# Editing a minibinder against adenylate cyclase

The target is adenylate cyclase: MKMTHLEIEFKTMLTKEEHDRLLQLFADITPVSQTNYYIESDQQSIRHAHMAFRVRTFKHREAELTLKIPQEVGALELNQNLTPEETENILQNNIFPAGEILETLLQKEIPIQDLKILGSLETIRYEKEDEIGLLALDESHYLGKTDFELEVEVEDFEKGKENFLDFLKQHKIDYKPGKSKIARFSENL

The starting minibinder is: MIFKLGDYVLNVEPSIYKNGASINAYLYDKDGNEVEVPKELIDEVWSAVYDVYRYLKRELAKR

Predicted structure:
């Protein structure tokens, strides 16, 4: 039996003022850029199947293809690393590589030929280790919009929650659980 | 896992990876649109997330 890791992450949306205030804590951090390219058909075949499908690209490492699939309880997330050629084929030609993700889409009778890049969401991320956990300060750009998030990855749920909420109070940030990135993206199409 | 919060529906969804899991919470209005969590519901959302976290932690420990 393989040991399973449970990722514990807390998030809040930020106003621009709150983001700019927190940015001072990241003065020594070089940000990284990532881009999500959401994949869908004009008929919303992915959304209607209650799935999410994307390519995530990075400046200095290979891209990832991700398909999120509903289960009886929760969801299953399939991830596939992409070569530069596979990435180009998806982004330029809507050609999806062989693998578990493509097989799953075919099994679910998703019309692969209709899938295309719906649009992109670029995120500029500052990451640093803090006393409360691994902080990520995000600025996202999509469809002429900009929004901001703070995330923290913690080792313990109860202590991590207390620390996260205390951190927000210390920096005069109201806790704002927001909508998912895909929901925010989709409502602006 | 689905929780009813007045006219809202909260989906607290564990996501399973090859080597781990995570939990996401999505709140929907009566029309099925994902919406921001109102301030008055924040504590109920935390409680639901904690319940699903404990359930998932027990299920993963069985493996």
């Amino acid at each position: 039996m393989k040991m399973t890791h449970l990722e514990i992450e807390f998030k809040t949306m930020l106003t621009k003022e709150e983001h700019d205030r927190l940015l001072q804590l990241f003065a020594d951090i070089t940000p990284v850029s990532q881009t999500n390219y959401y994949i869908e058909s004009d008929q919303q075949s992915i959304r209607h199947a209650h799935m999410a499908f994307r390519v995530r690209t990075f400046k200095h490492r290979e891209a990832e293809l991700t398909l999120k699939i509903p289960q009886e309880v929760g969801a299953l997330e399939l991830n596939q690393n992409l070569t530069p050629e596979e990435t180009e084929n998806i982004l330029q030609n809507n050609i999806f590589p062989a693998g578990e993700i493509l097989e799953t889409l075919l099994q679910k009778e998703i019309p692969i030929q209709d899938l295309k890049i719906l649009g992109s969401l670029e995120t500029i991320r500052y990451e640093k280790e803090d006393e409360i956990g691994l902080l990520a300060l995000d600025e996202s750009h999509y469809l002429g919009k900009t929004d901001f998030e703070l995330e923290v990855e913690v080792e313990d749920f109860e202590k991590g929650k207390e620390n996260f909420l205390d951190f927000l109070k210390q920096h005069k940030i109201d806790y704002k659980p927001g909508k998912s990135k895909i929901a925010r993206f989709s409502e602006n199409l | 896992m689905i929780f009813k919060l007045g006219d809202y529906v909260l989906n607290v969804e564990p996501s399973i990876y090859k080597n781990g899991a995570s939990i996401n919470a999505y709140l929907y209005d009566k029309d099925g649109n994902e919406v921001e969590v109102p301030k008055e519901l924040i504590d109920e959302v935390w409680s639901a997330v904690y319940d699903v976290y404990r359930y998932l932690k027990r299920e993963l420990a069985k493996r």

All structures and outcomes here are computed, so every effect on binding is a prediction awaiting an experimental test.

## A21Y

With A21Y in the binder's third strand, the modelled interface deteriorates. Tyrosine keeps the backbone hydrogen bonds that alanine makes with target H5 and E7, and its ring reaches target L6. Small gains appear elsewhere, but binder L56 loses L6 and binder W46 loses target F157. The ring may be crowding the binder's helix. The starting sequence remains the template, the design on which the next replacement is made.

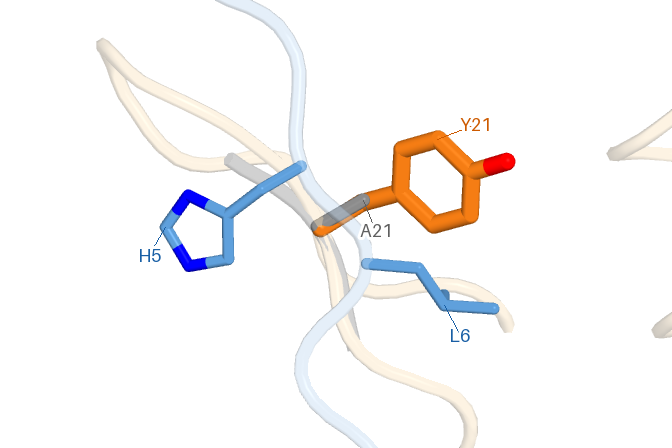
A21Y beside target H5 and L6, with the old side chain in gray, the new one in orange and target residues in blue. These views use one predicted model apiece and draw its polar contacts as dashes; the text goes by what most predictions agree on, which may be fewer bonds.

## E34W

The loop replacement E34W makes the modelled interface deteriorate sharply. The original glutamate lies against target K179 and A183 and hydrogen-bonds to S180, including its backbone. Tryptophan is much bulkier and has no carboxylate to accept those bonds, a likely cause. The variant cannot be placed reliably, so its own contacts are unknown.

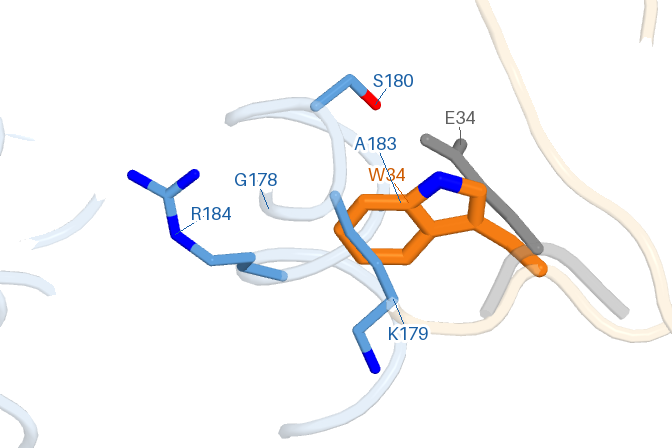
E34W overlaid on the template's pose, near target K179, S180 and A183.

## E34Q

The modelled interface also deteriorates with E34Q. Glutamine still touches target K179 and forms a backbone hydrogen bond with it, but the bonds to S180 and the contact with A183 disappear. Farther away, binder A21 loses its pairing with target H5. Since glutamine is nearly the same shape as glutamate, the charged carboxylate appears to matter.

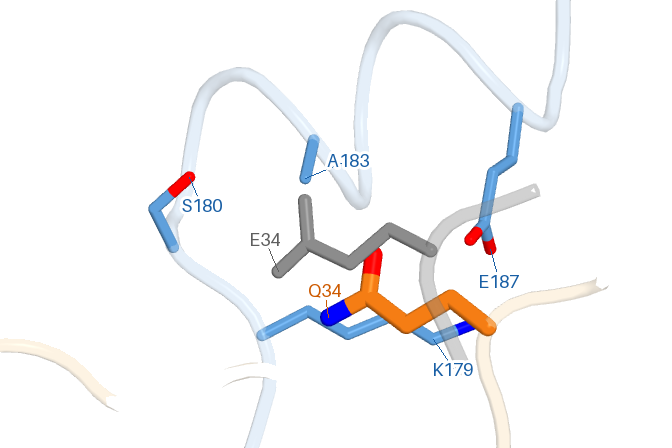
E34Q with target K179, S180 and A183.

## E34D

Shortening the same side chain with E34D brings a large deterioration in the modelled interface, and the binder's placement becomes uncertain. Aspartate keeps the charge but is one carbon shorter, perhaps too short to bond with target S180. Together, these replacements suggest that the site needs both the charge and the reach of E34, which stays in the template.

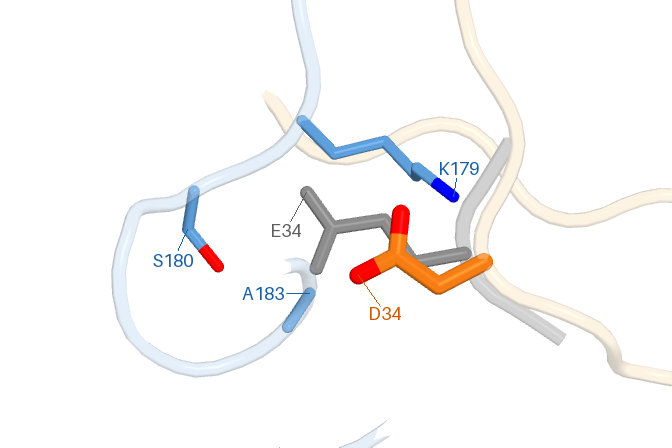
E34D superimposed on the template's pose, next to target K179, S180 and A183.

## N11D/I42Q/D43N/W46F

When N11D/I42Q/D43N/W46F are made together, the modelled interface deteriorates. Binder positions 11 and 43 have no consistent contact with the target before or after. In the helix, Q42 keeps target Y175 but loses the isoleucine's contact with P177. F46 still meets target F10, K161 and Y175, but misses F157, which tryptophan reaches. A smaller ring may fill this largely aromatic site less well, though no single replacement can be blamed.

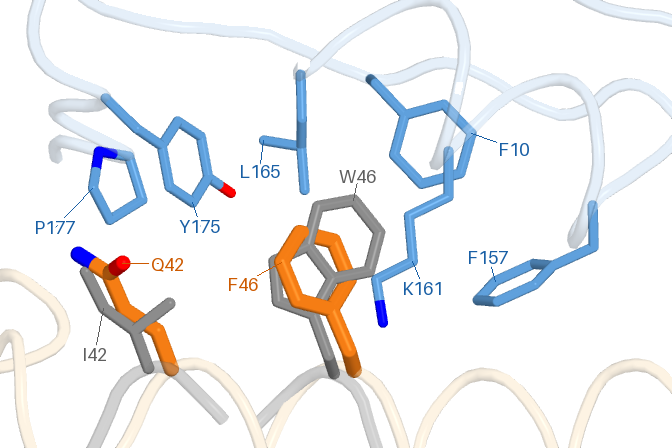
W46F and I42Q among target F10, F157, K161, Y175 and P177.

## S15E

S15E, in the binder's second strand, causes the modelled interface to deteriorate. Serine only grazes target K68 and A75, whereas the longer glutamate extends to target E77. This brings negative charges together, and their repulsion is a plausible cost. Binder Y26 also loses target S180, while binder L60 picks up target M3.

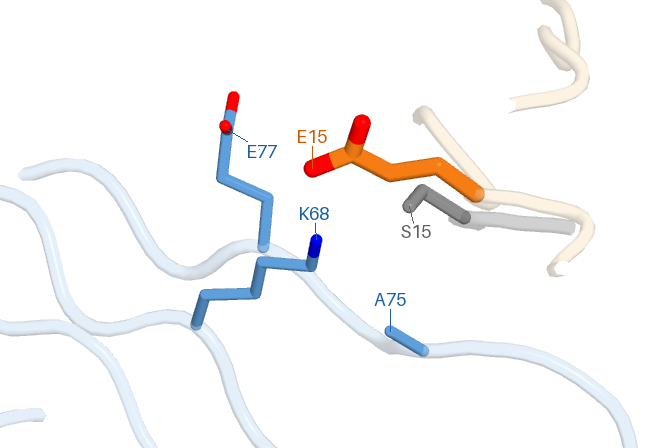
S15E near target K68, A75 and E77.

## P14E/S15A/N19Q/K62H

The combination P14E/S15A/N19Q/K62H makes the modelled interface deteriorate severely, leaving no dependable binding position. In the template, binder P14 rests against target G74 and pairs with the backbone of A75. Binder S15 and N19 make only glancing contact, and K62 has no regular partner. Losing the rigid proline could loosen the strand, but the simultaneous changes leave the cause open.

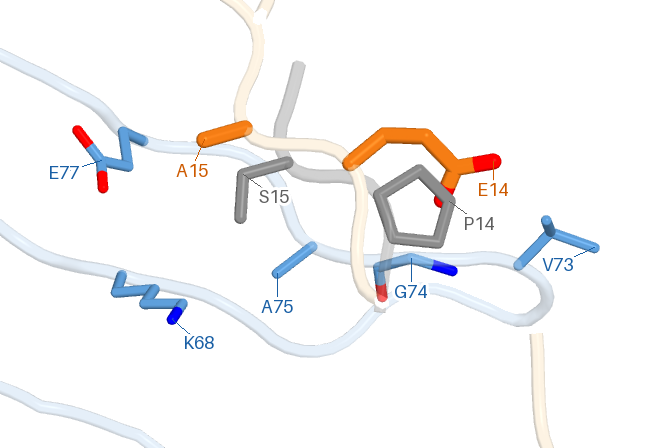
P14E and S15A with target K68, G74, A75 and E77.

## I16Q

With I16Q in the second strand, the modelled interface improves. Glutamine preserves the isoleucine's backbone hydrogen bonds to target A75 and E77 and its contact with L76, and it also reaches target M3. Binder A21 and L60 now touch M3 too, while binder Y17 leaves target E77. The longer, more flexible side chain may help the target's N-terminal segment settle against the binder. This design becomes the template.

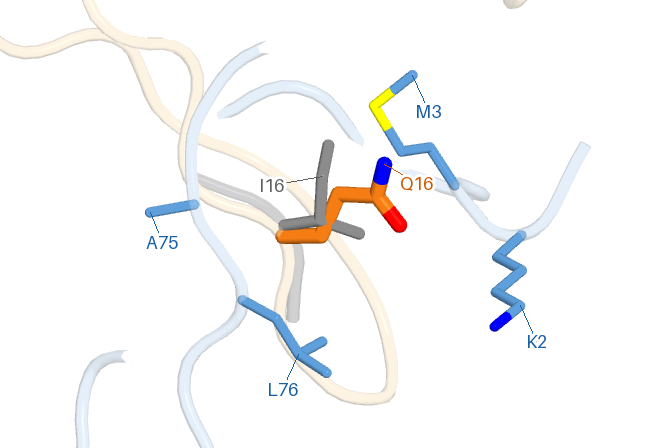
I16Q alongside target M3, A75 and L76.

## S22E

Introducing S22E into the third strand makes the modelled interface deteriorate. Serine just brushes target L6 and E7, while glutamate puts its charge close to target E77. As with S15E, repulsion from that acidic residue is the likely explanation, and the template keeps its serine.

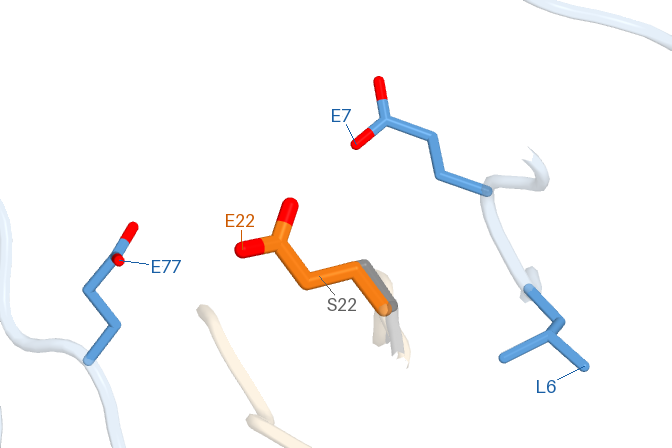
S22E near target L6, E7 and E77.

## Y17F

Y17F leaves the modelled interface essentially unchanged. In the current template, this second-strand tyrosine lies against target E7 and hydrogen-bonds to it. Phenylalanine keeps the ring contact without the bond, and binder A21 loses target M3. The hydroxyl seems to contribute little, but removing it offers no advantage, so Y17 stays.

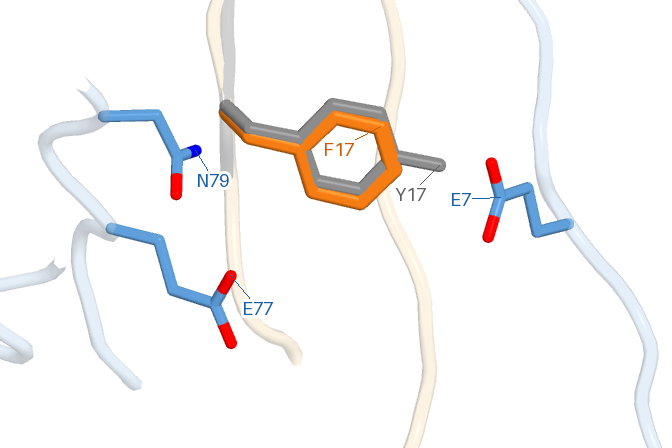
Y17F with target E7, E77 and N79.

## L60H

Near the end of the binder's helix, L60H leads the modelled interface to deteriorate. Histidine keeps the leucine's contacts with target M3 and T4 and adds a hydrogen bond to the M3 backbone. Contacts alone do not explain the result. One possibility is that the bond fails to repay the cost of taking a polar ring out of water.

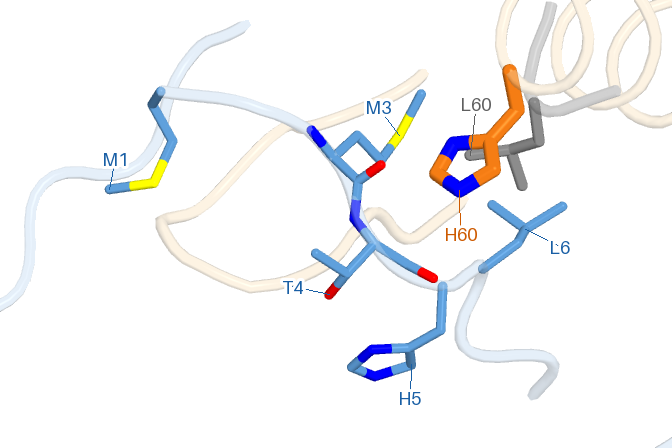
L60H beside target M3 and T4.

## L60F

The modelled interface improves with L60F. Phenylalanine retains target M3 and trades T4 for the more hydrophobic L6, although binder Y17 and A21 lose their packing against target E7 and M3, respectively. A broad nonpolar ring plausibly suits methionine and leucine better than either the smaller leucine or the polar histidine does. F60 joins Q16 in the template.

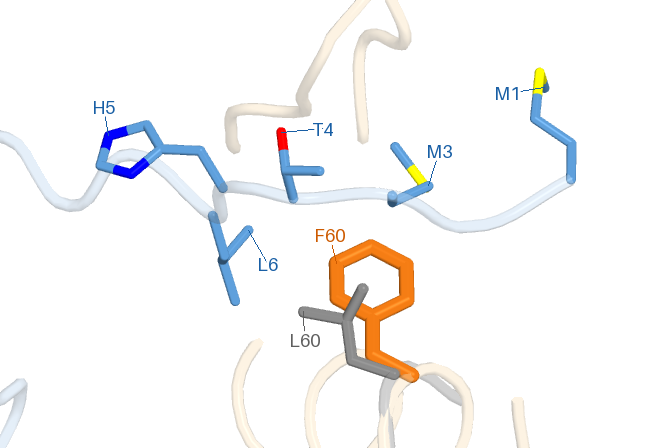
L60F with target M3, T4 and L6.

## E13K/G20L/Y26H/V37L

Under E13K/G20L/Y26H/V37L, the modelled interface deteriorates greatly, and no trustworthy complex emerges. In the template, binder E13 forms a salt bridge with target K68, and binder Y26 hydrogen-bonds to the same lysine. E13K reverses the charge there, while Y26H shortens the other partner. G20L adds bulk close to target M3 and H5, and V37L alters the side chain resting on target P177. The charge reversal is a natural suspect, but it is not tested alone.

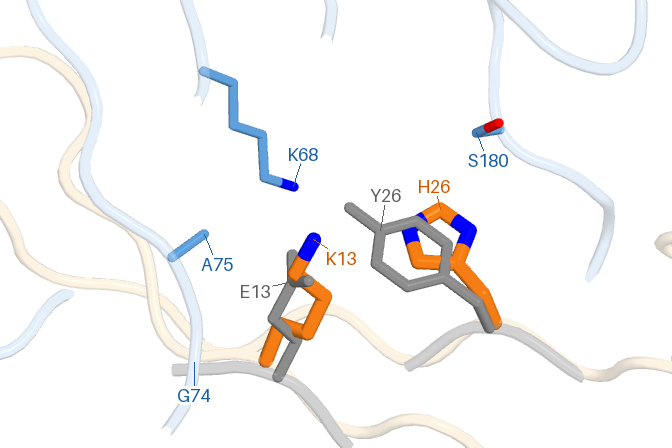
E13K and Y26H laid over the template's pose, around target K68, G74, A75 and S180.

## S15D/E36D/I42Q/Y53W

Combining S15D/E36D/I42Q/Y53W improves the modelled interface. Where serine made only marginal contact, D15 forms a salt bridge with target K68. The longer glutamate tried earlier approached E77 instead, so length may decide which neighbor an acid meets. In the binder's loop, D36 exchanges packing against target K179 for a hydrogen bond to its backbone and a contact with G178.

In the helix, Q42 keeps both target Y175 and P177 this time. W53 retains target I8 and F157, gives up L6, and adds D156 and a hydrogen bond to the backbone of E155. Tryptophan can offer a broad surface and a hydrogen-bond donor at once.

Elsewhere, binder P14 and Q16 engage target V73, while binder E13 and Y26 shed some packing. The gain cannot be assigned to any one replacement, and all four enter the template.

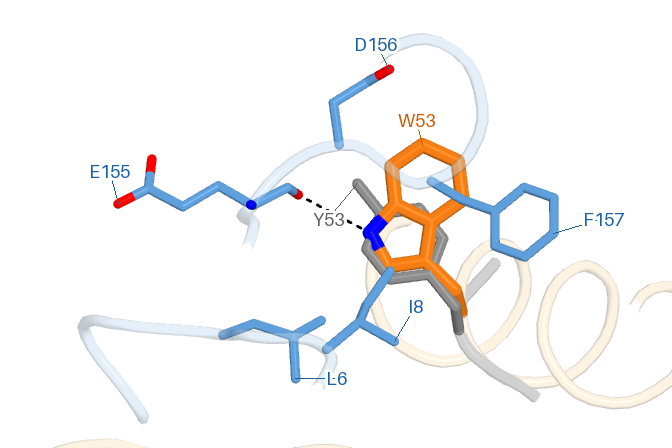
Y53W among target L6, I8, E155, D156 and F157.

## P14Y

With P14Y in the second strand, the modelled interface deteriorates. Tyrosine reproduces the proline's contacts with target V73 and G74 and its backbone bond to A75. The losses lie elsewhere: binder Q16 gives up its hydrogen bond to V73 and its packing against A75, and binder V37 loses its backbone bond to target P177. Proline may hold the strand in a shape that supports other contacts, so it is retained.

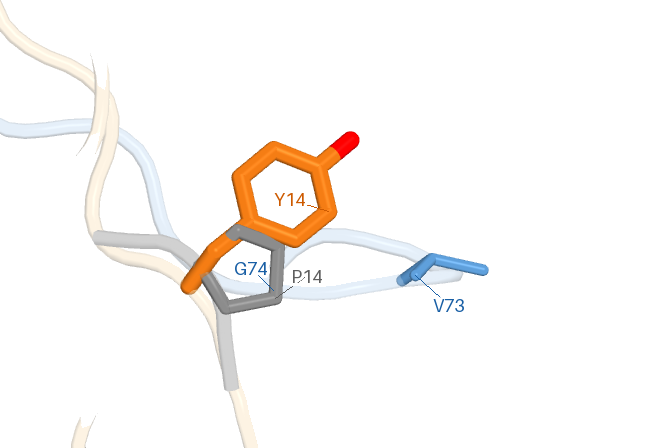
P14Y against target V73 and G74.

## The final design

The best design overall carries S15D/I16Q/E36D/I42Q/Y53W/L60F. Its modelled interface is confidently predicted and greatly improved over the start.

Its sequence is: MIFKLGDYVLNVEPDQYKNGASINAYLYDKDGNEVDVPKELQDEVWSAVYDVWRYLKREFAKR

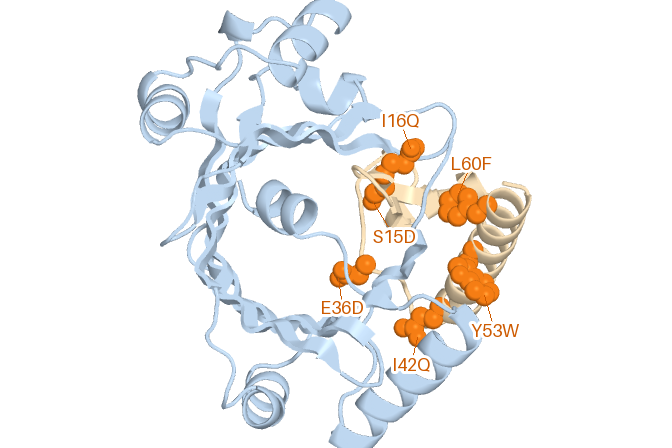
The final complex, with the target in pale blue, the binder in pale orange and the side chains that differ from the start as orange spheres.

## What this target wants from a binder

The predictions favor a binder that pairs with the target's strands through its backbone: binder positions 14 and 16 with target A75 and E77, and positions 21 and 23 with target H5, E7 and E9. Along these strands, the preferred side chains are proline at 14, glutamine at 16 and a small alanine at 21. Binder E13, D15 and Y26 supply acidic and hydrogen-bonding partners for target K68, although their separate contributions are unresolved.

In the binder's loop, the clearest predicted requirement is glutamate at 34, bonded to target S180, with D36 and V37 following target P177 to K179. On the helix, the models favor large aromatic side chains: W46, Y50 and W53 around target F157, and a nonpolar F60 against target M3 and L6. Support for D15, D36, Q42 and W53 comes only as a group.

The predictions argue against placing a negative charge near target E77, shortening, neutralizing or enlarging binder E34, and putting tyrosine at binder position 14 or 21 or histidine at 60.